Q: How does an antibody grip a surface where acidic and amide side chains are mixed with methionine and valine? That is the problem on this helix and neighbouring loop of a bacterial methylated-DNA--[protein]-cysteine S-methyltransferase.

Target: MTSFTEKVIDIIQNIPEGKVMTYGQIARLAGNHRAARQVARILHSMSKKYGLPWHRVINAKGQIAIADEGAYQEQVMNLQMEGVEVGVNGSVDLDKYQAGS

Starting Fv, with heavy chain (HC) and light chain (LC): VH: QVQLVQSGAEVKKPGASVKVSCETSGYTFTKYNTSWVRQAPGHGLEWMGWISTYSGKPNYAQKLQGRVTMTTDTSTSTAYMELRSLRSDDTAVYYCARISRELGGFDYWGQGTLVTVSS VL: DIQMTQSPSSVSASVGDRVTITCRASQGISSNLAWFQHKPGKAPKLLIYAASSLHSGVPSRFSGSGSGTDFTLTISSLQPEDFATYYCQQSLSATATFGQGTRLEIK

Computed backbone of the complex, before any changes:
């Protein structure tokens, strides 16, 4: 497992309940601001193994990006149960809910 | 054609339980969460909770915590709602509804199941 | 929880009238509001979503407007089949909440 991948996992595991981060934000914090798609791949392949709170990761527009409708609605439910408001088309107010730098 | 077909009317005594089924067709069951809503006579619509058809995880209305269980059977594309320790004010028509991503709301509803709780 | 308050509780109107029903949220919900029509003995029917978008198959005499906390459902020319109770709803938070309903009676 690469150093970048280890950093991504650590960052995601530590997103606070009731907060979100964007794929690009996580990539930047893990040391490669151009690797947002790699963050998405890590979430897809490693969330079950490491128990990652994948529902706390959204895109830079503040929207849930998951294409699979079942997983999409699961993400909505999990965010709302943590007190995150989720609107039409999976929109989340990043000013209100985005975690740290 | 999306359909949600519910089980038939029930008459129960106080203290009993009821389990209402919602058999779905015309869509991929695991792609749309299922919600339950009820309406008591002379009252408005009351949201009871919803269940993820993807994971089976429910989210219940606070008032019903401890008395309600929502489940799914993906092999039959069917959602279930069980309400325990029935009281007379649980007399209502119970609806299942499908939740749509695009609409952010309940786009298709079952026909309703009347549950009457009387001594 | 986000409280949804409808006004009026009931309204009597004649065929052809313009009818407005209002809904107020206890906090800002942007445009995350739906309107439902409910007739006795039938399932509720979605009319309007995202505050102003008309659901498929709903007659164009129905329209929705508003953003933030104040929302309006308008029926531009009331028809006999529009006799029903109308509900607004938000599902922005974990608890989907309905307004208390507005009963529309045809004179």
């Amino acid at each position: 497992m690469t150093s970048f991948t280890e950093k991504v996992i650590d960052i995601i595991q530590n997103i606070p309940e009731g907060k979100v981060m964007t794929y690009g934000q996580i990539a930047r914090l893990a040391g490669n601001h151009r690797a947002a798609r790699q963050v998405a791949r890590i979430l897809h392949s490693m969330s079950k193994k490491y128990g990652l709170p994948w529902h706390r990761v959204i895109n830079a527009k503040g929207q849930i990006a998951i294409a699979d409708e079942g997983a999409y609605q699961e993400q909505v439910m999990n965010l709302q149960m943590e007190g995150v408001e989720v609107g039409v088309n999976g929109s989340v107010d990043l000013d209100k809910y985005q975690a740290g730098s | 054609q999306v359909q949600l077909v519910q089980s038939g009317a029930e008459v129960k005594k106080p203290g009993a339980s009821v389990k209402v089924s919602c058999e779905t067709s015309g869509y991929t069951f695991t792609k749309y969460n299922t919600s339950w809503v009820r309406q008591a006579p002379g009252h408005g619509l009351e949201w009871m909770g919803w269940i993820s058809t993807y994971s089976g995880k429910p989210n219940y209305a606070q008032k019903l915590q401890g008395r309600v269980t929502m489940t799914t059977d993906t092999s039959t594309s069917t959602a279930y709602m069980e309400l325990r320790s029935l009281r007379s004010d649980d007399t209502a028509v119970y609806y299942c509804a499908r939740i749509s991503r695009e609409l952010g709301g309940f786009d298709y509803w079952g026909q309703g199941t009347l549950v009457t709780v009387s001594s | 929880d986000i409280q949804m308050t409808q006004s009026p509780s009931s309204v009597s109107a004649s065929v052809g009238d313009r009818v407005t029903i209002t809904c107020r949220a206890s906090q800002g919900i942007s445009s995350n509001l739906a309107w439902f029509q409910h007739k006795p003995g039938k399932a509720p029917k979605l009319l309007i979503y995202a505050a102003s978008s008309l659901h498929s198959g709903v007659p164009s005499r129905f329209s929705g407007s508003g953003s933030g906390t104040d929302f309006t459902l308008t029926i531009s020319s009331l028809q006999p089949e529009d006799f029903a109770t109308y509900y607004c709803q938000q599902s922005l938070s974990a608890t989907a909440t309905f307004g208390q309903g507005t009963r529309l009676e045809i004179k």

A: It has to satisfy polar groups while covering the greasy ones between them. All structures and effects here are computed, not measured, and come from comparing predicted interfaces. Numbering is sequential along each chain, not by an antibody scheme.

Q: The starting design is the running best. What do HC S100V and R101W do to it?

A: Ser100 only grazes target Gln73. Arg101 forms a salt bridge with target Glu69, packs against Glu69 and Tyr72, and hydrogen-bonds to the Ile66 backbone. Predicted affinity decreases. Val100 finds no steady partner, while Trp101 lies against target Gln73, Val76 and Gln80. Losing the charge pair is a plausible cause, though both replacements could contribute.

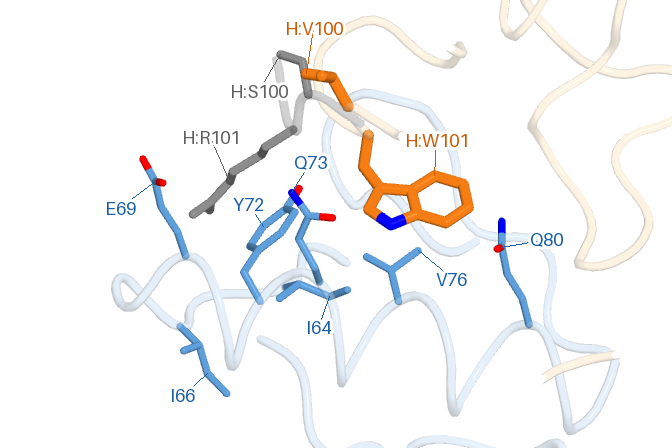
HC R101W and S100V near target Glu69, Tyr72 and Gln73, with old side chains gray, new ones orange and target residues blue. In every panel, a dashed line is a polar contact in that particular model; the description keeps to bonds found in a majority of the models.

Q: What about LC S91T with L92H?

A: Both original residues hydrogen-bond to target Gln80 through their backbones. Leu92 also packs against target Glu85 and Val86 and pairs backbone to backbone with Val86. Computed binding goes down sharply. The complex cannot be modelled with confidence, so any reason is tentative, but polar histidine may suit that packing site poorly.

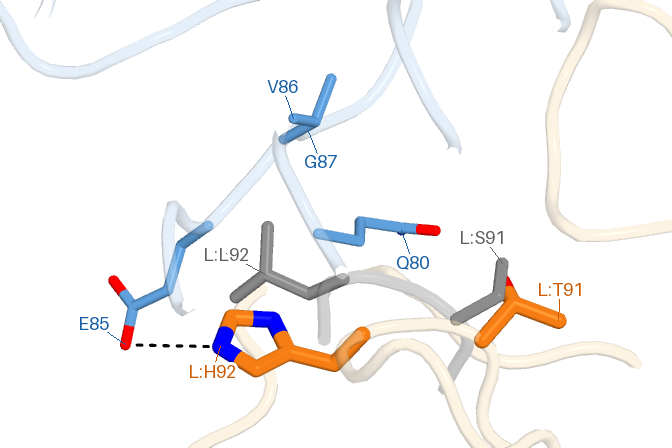
LC L92H and S91T beside target Gln80, Glu85 and Val86.

Q: And HC T30D?

A: Thr30 just brushes target Gly70. Predicted affinity is about the same, and the running best stays. Aspartate is equally peripheral, probably leaving its charge in solvent. A backbone hydrogen bond from HC Asn33 to target Gln73 disappears at no evident cost.

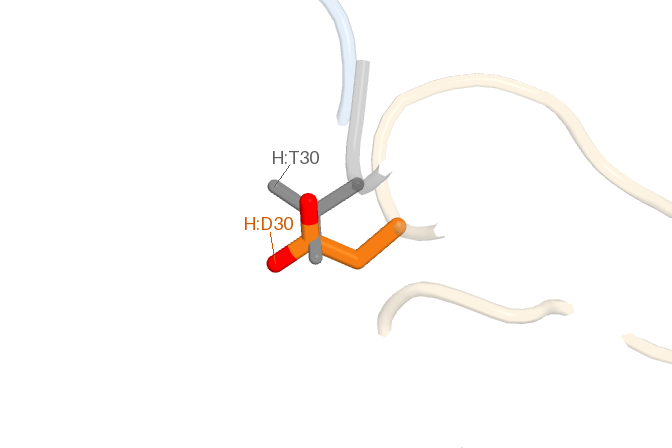
HC T30D, with no target residue close enough to be drawn.

Q: How do HC S52H and S100N fare together?

A: Ser52 hydrogen-bonds to target Glu74 and touches Met77, while Ser100 is at the fringe of target Gln73. The pair is far inferior by the score and yields no reliable pose. An imidazole ring may crowd a place where a small hydroxyl fits, but the asparagine's share is unknown.

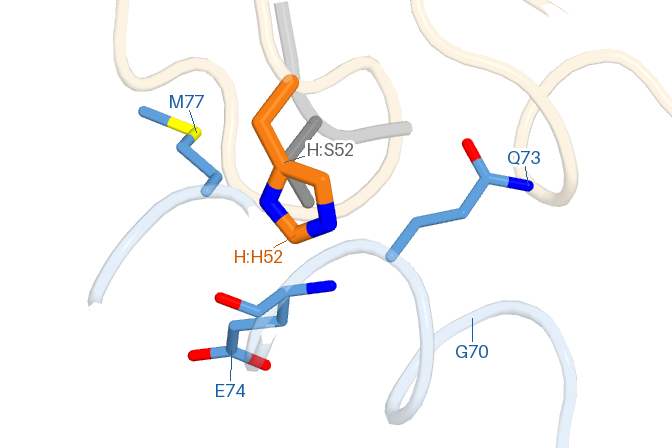
HC S52H among target Gly70, Gln73, Glu74 and Met77.

Q: What happens with LC S93G?

A: Ser93 makes a backbone hydrogen bond to target Gln80. The replacement is expected to reduce affinity greatly, and the binder's placement becomes uncertain. Glycine still has the backbone groups, so its extra flexibility may be what unsettles this loop, CDR-L3.

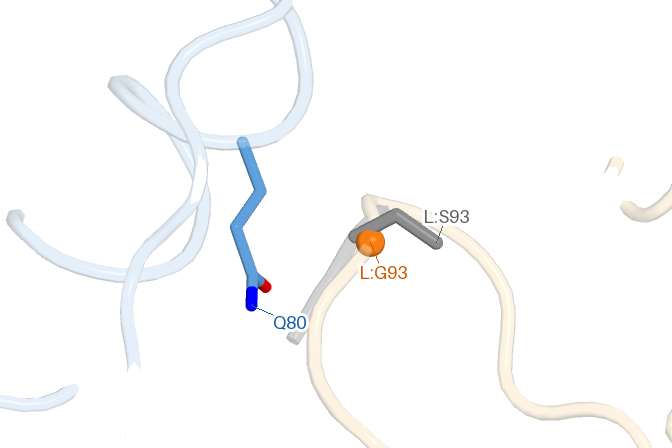
LC S93G next to target Gln80.

Q: What does HC R101I do alone?

A: It removes the arginine that reaches target Ile66, Glu69 and Tyr72. Predicted affinity is lower. Isoleucine settles against target Gln73, Val76 and Met77. HC Lys57 loses its hydrogen bond to target Asn78, and LC Leu92 loses its hold on target Val86. As with tryptophan, hydrophobic contact apparently fails to make up for a long, positive side chain.

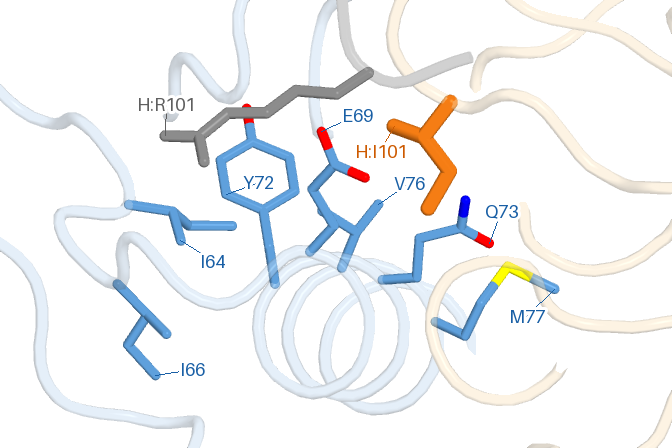
HC R101I with target residues including Glu69, Gln73, Val76 and Met77.

Q: Suppose HC K57S is combined with LC A94S?

A: Lys57 lies across target Met77 and Met81 and hydrogen-bonds to Asn78. Ala94 rests against target Gln80. Predicted affinity decreases steeply, with no trustworthy pose to inspect. Serine lacks lysine's reach and its hydrocarbon stem for covering methionines, although the added LC hydroxyl could also matter.

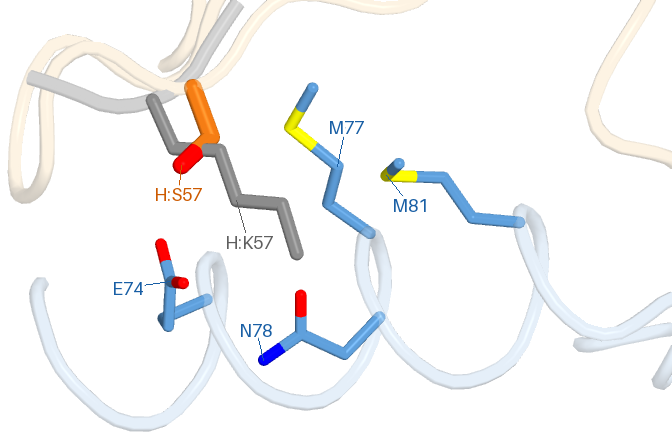
HC K57S beside target Met77, Asn78 and Met81.

Q: What about HC T30L?

A: Threonine here has only its faint contact with target Gly70. Computed binding is essentially unchanged, so threonine stays. Leucine hardly reaches Gly70 either. Since an acid and a hydrocarbon fare alike, the position seems to lie outside the working interface.

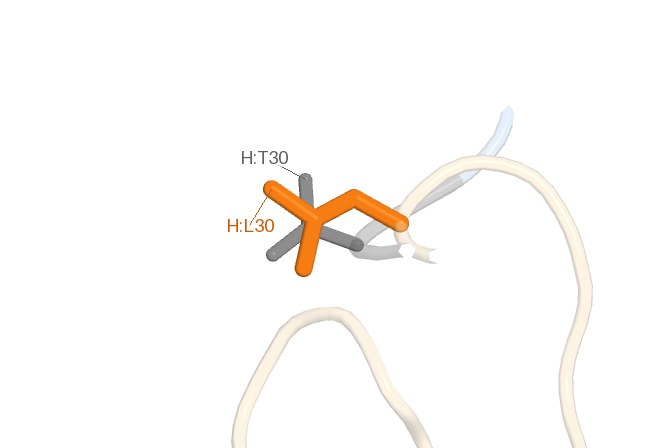
HC T30L, with no target residue near enough to show.

Q: And HC S55A with LC L92V?

A: Ser55 hydrogen-bonds to target Glu74, and Leu92 contacts target Gln80, Glu85 and Val86. The pair is level by the score and is not kept. Ala55 gives up the hydrogen bond, while Val92 preserves leucine's contacts. HC Arg101 gains a backbone bond to target Asn89 but stops packing on Glu69, and HC Asn33 loses its backbone bond to target Gln73. The Ser55 hydroxyl looks dispensable, unless these shifts offset its loss.

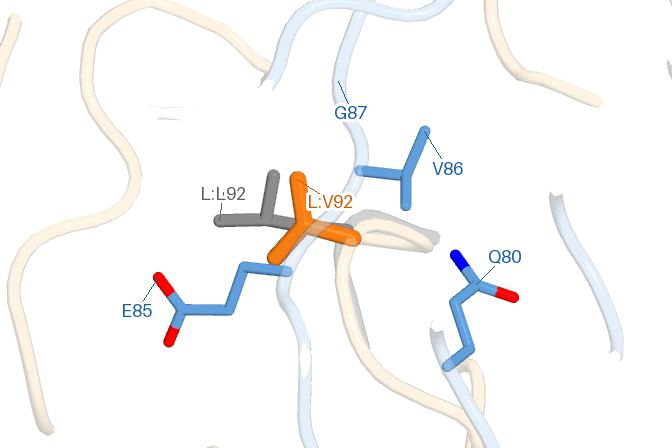
LC L92V against target Gln80, Glu85 and Val86.

Q: What comes of HC R101M with LC N32D?

A: Arg101 holds the salt bridge to target Glu69. Asn32 packs against target Gly87 and Val88 and hydrogen-bonds to the Val88 backbone. Predicted affinity is much lower, and no dependable pose emerges. The pair removes a positive charge and adds a negative one facing an acidic site, and aspartate cannot donate a hydrogen bond as asparagine can. Either replacement could be responsible.

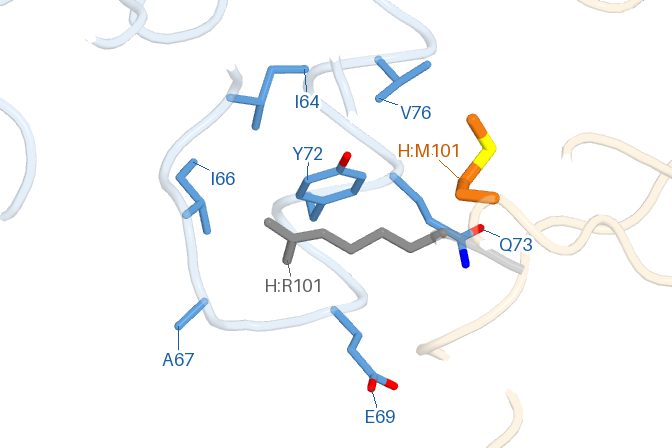
HC R101M near target Ile66, Glu69 and Tyr72.

Q: How about HC Y32F with LC S93T?

A: Tyr32 scarcely touches target Gln73, and Ser93 has its backbone bond to target Gln80. Predicted affinity increases, and this becomes the running best. Phe32 remains marginal, while Thr93 only skims target Gln80 and Glu85, without that bond. The contacts do not explain the gain. Branched threonine might steady the loop that glycine seems to loosen, but neither replacement is isolated.

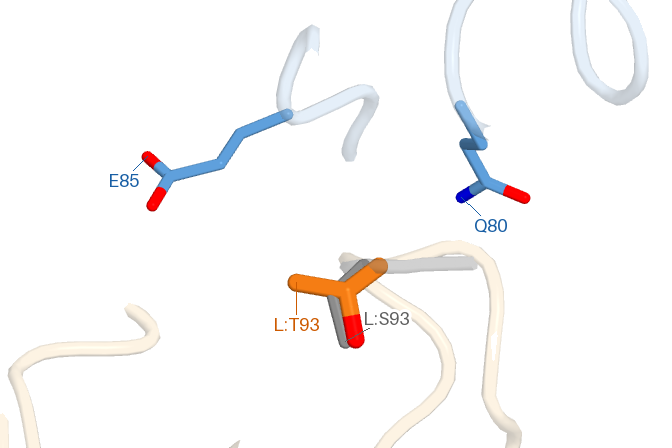
LC S93T near target Gln80 and Glu85.

Q: On that design, what do LC S30K and S91I do?

A: Ser30 has no steady target contact, and Ser91 bonds to target Gln80 through its backbone. The pair is superior by the score, and both replacements are carried forward. Lys30 comes just within reach of target Asp93, and Ile91 keeps the backbone bond.

CDR-H3 also shifts. HC Ser100 gains a backbone bond to target Gln73, HC Glu102 pairs with the target Asn89 backbone, and HC Leu103 packs on target Tyr72, while HC Arg101 releases target Ile66 and Tyr72. Better charge matching and a reseated loop may both help.

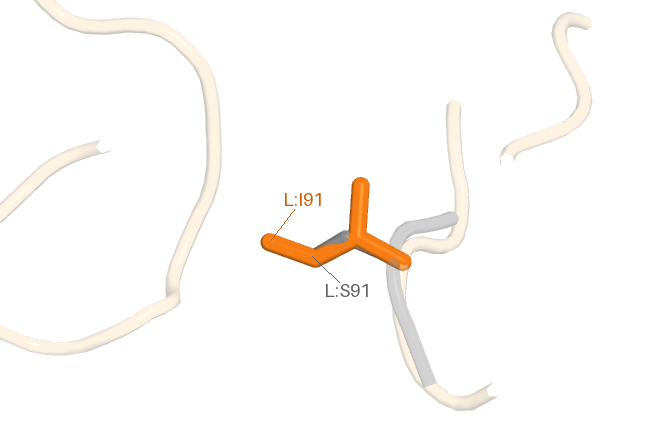
LC S91I, with no target residue close enough to appear.

Q: What follows from HC T30L with S55D?

A: Thr30 is barely in contact with target Gly70, whereas Ser55 hydrogen-bonds to target Glu74. Computed binding goes down a long way. Leu30 has no steady contact, and Asp55 puts a negative charge beside Glu74. HC Lys57, Ser100 and Leu103 lose contacts with target Met81, Gln73 and Tyr72, respectively. T30L alone is neutral on the starting design, so repulsion is the likely cause. That also fits the tolerance of uncharged alanine at HC 55.

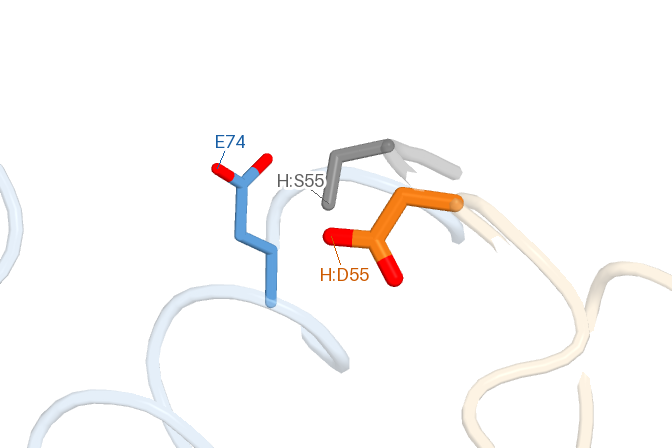
HC S55D beside target Glu74.

Q: And LC L92G?

A: Leu92 packs against target Glu85 and Val86, with backbone bonds to Gln80 and Val86. Predicted affinity decreases markedly. Glycine retains both bonds but loses the packing, and HC hydrogen bonds to target Gln73 and Asn89 are lost as well. Given that valine is tolerated in its pairing, this position seems to need an aliphatic side chain to cover the target loop and restrain its own.

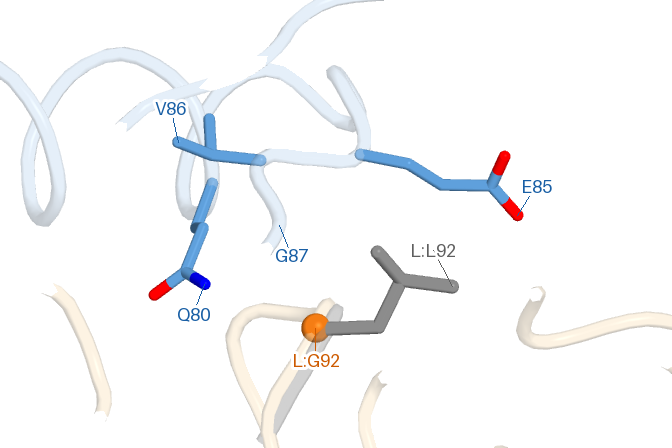
LC L92G beside target Gln80, Glu85 and Val86.

Q: What does HC L103F do?

A: Leu103 nestles against target Tyr72, Gln73 and Val76. This replacement is expected to reduce affinity substantially. Phenylalanine leaves that patch and only grazes target Val88. HC Arg101 regains target Ile66 and Tyr72, and LC Ile91 packs on Val88, but HC bonds to target Gln73 and Asn89 vanish. The rigid ring probably cannot fit where leucine does.

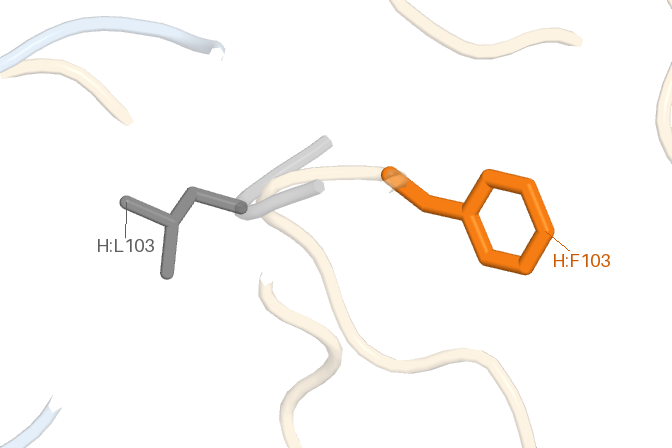
HC L103F, with the old binder laid onto the new pose and no target residue close enough to be drawn.

Q: What about HC I99T?

A: Ile99 hydrogen-bonds to target Gln73 through its backbone. Predicted affinity is far lower. Threonine hardly touches Gln73, and HC Asn33 and Ser100 lose their bonds to it too, although HC Arg101 gains contacts with target Ile66, Ala67 and Tyr72. Isoleucine's side chain may support the loop shape that presents those backbone groups.

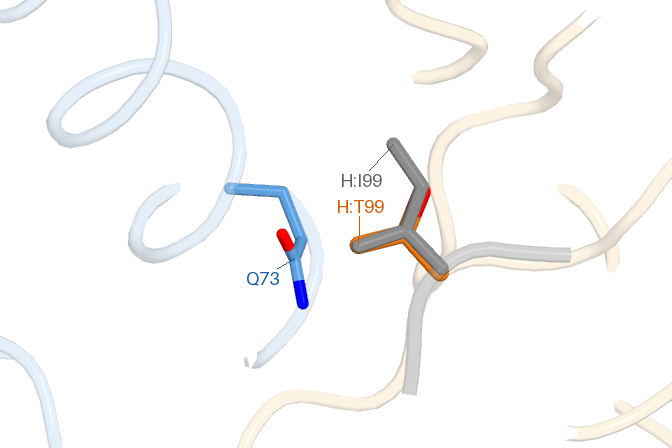
HC I99T near target Gln73.

Q: And HC I99Q?

A: The same isoleucine is replaced, with its backbone bond to target Gln73. The design is greatly inferior by the score. Again HC 33, 99 and 100 all lose their bonds to Gln73, while HC Arg101 returns to target Tyr72. A short, branched polar residue and a long one fare alike, which suggests that hydrophobic bulk matters here.

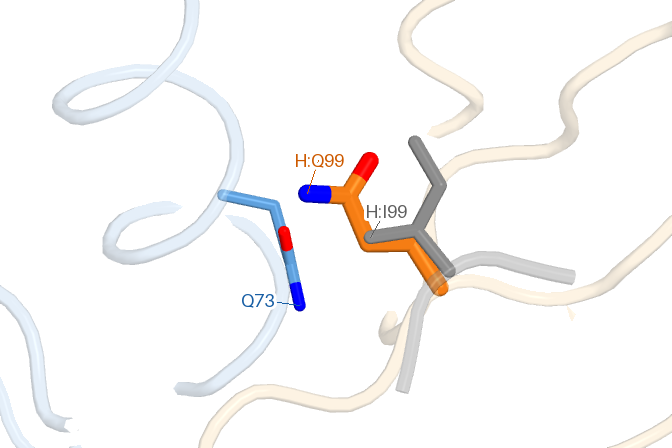
HC I99Q near target Gln73.

Q: What happens with HC W50Q?

A: Trp50 lies against target Met77 in the starting design, but against Gln80 in the running best. Computed binding goes up, and the replacement is kept. Gln50 packs on Met77. HC Lys31 gains a salt bridge to target Glu69 and HC Ser52 packs on target Glu74, while HC Arg101 loses its packing on Glu69. A slimmer, more flexible side chain may let the HC settle better along the helix.

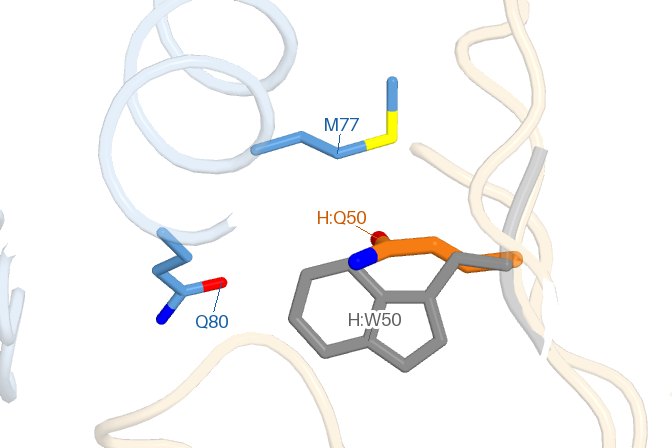
HC W50Q with target Met77 and Gln80.

Q: Which design comes out best overall?

A: The one carrying HC Y32F and W50Q with LC S30K, S91I and S93T. Its predicted affinity is much higher than that of the starting design, and its interface is modelled with confidence.

Final design: VH: QVQLVQSGAEVKKPGASVKVSCETSGYTFTKFNTSWVRQAPGHGLEWMGQISTYSGKPNYAQKLQGRVTMTTDTSTSTAYMELRSLRSDDTAVYYCARISRELGGFDYWGQGTLVTVSS VL: DIQMTQSPSSVSASVGDRVTITCRASQGIKSNLAWFQHKPGKAPKLLIYAASSLHSGVPSRFSGSGSGTDFTLTISSLQPEDFATYYCQQILTATATFGQGTRLEIK

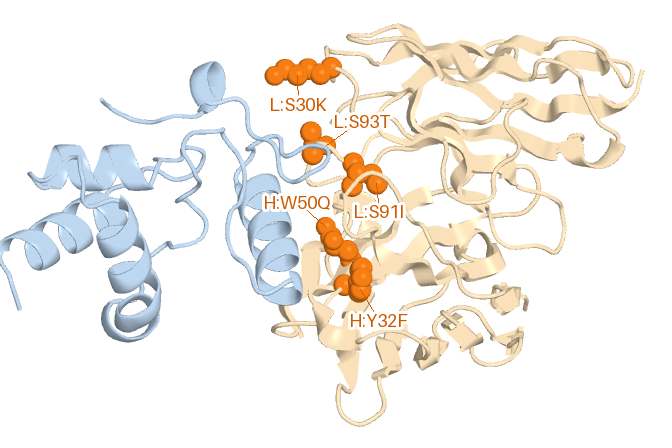
The whole final complex, with the target pale blue, the binder pale orange and side chains that differ from the start as orange spheres.

Q: What does this target want from a binder?

A: The predictions favor positive residues facing its acids: HC Lys31 and Arg101 at target Glu69, and LC Lys30, which forms a salt bridge with target Asp93 in the final model. Along the helix, they favor HC Asn33 and the CDR-H3 backbone bonding to target Gln73, with hydrophobic Ile99 apparently in support and Leu103 against target Tyr72 and Val76. Small, uncharged residues at HC 52 and 55 suit target Glu74, while HC Gln50, Lys57 and Asn59 cover the methionines.

On the LC, they favor backbone bonds from positions 91 and 92 to target Gln80, an aliphatic residue at 92 against target Glu85 and Val86, and Asn32 bonding to the target Val88 backbone. HC 30 has little influence. They disfavor an acid beside target Glu74, glycine at LC 92 or 93, polar residues at HC 99, phenylalanine at HC 103, and hydrophobic replacements for HC Arg101.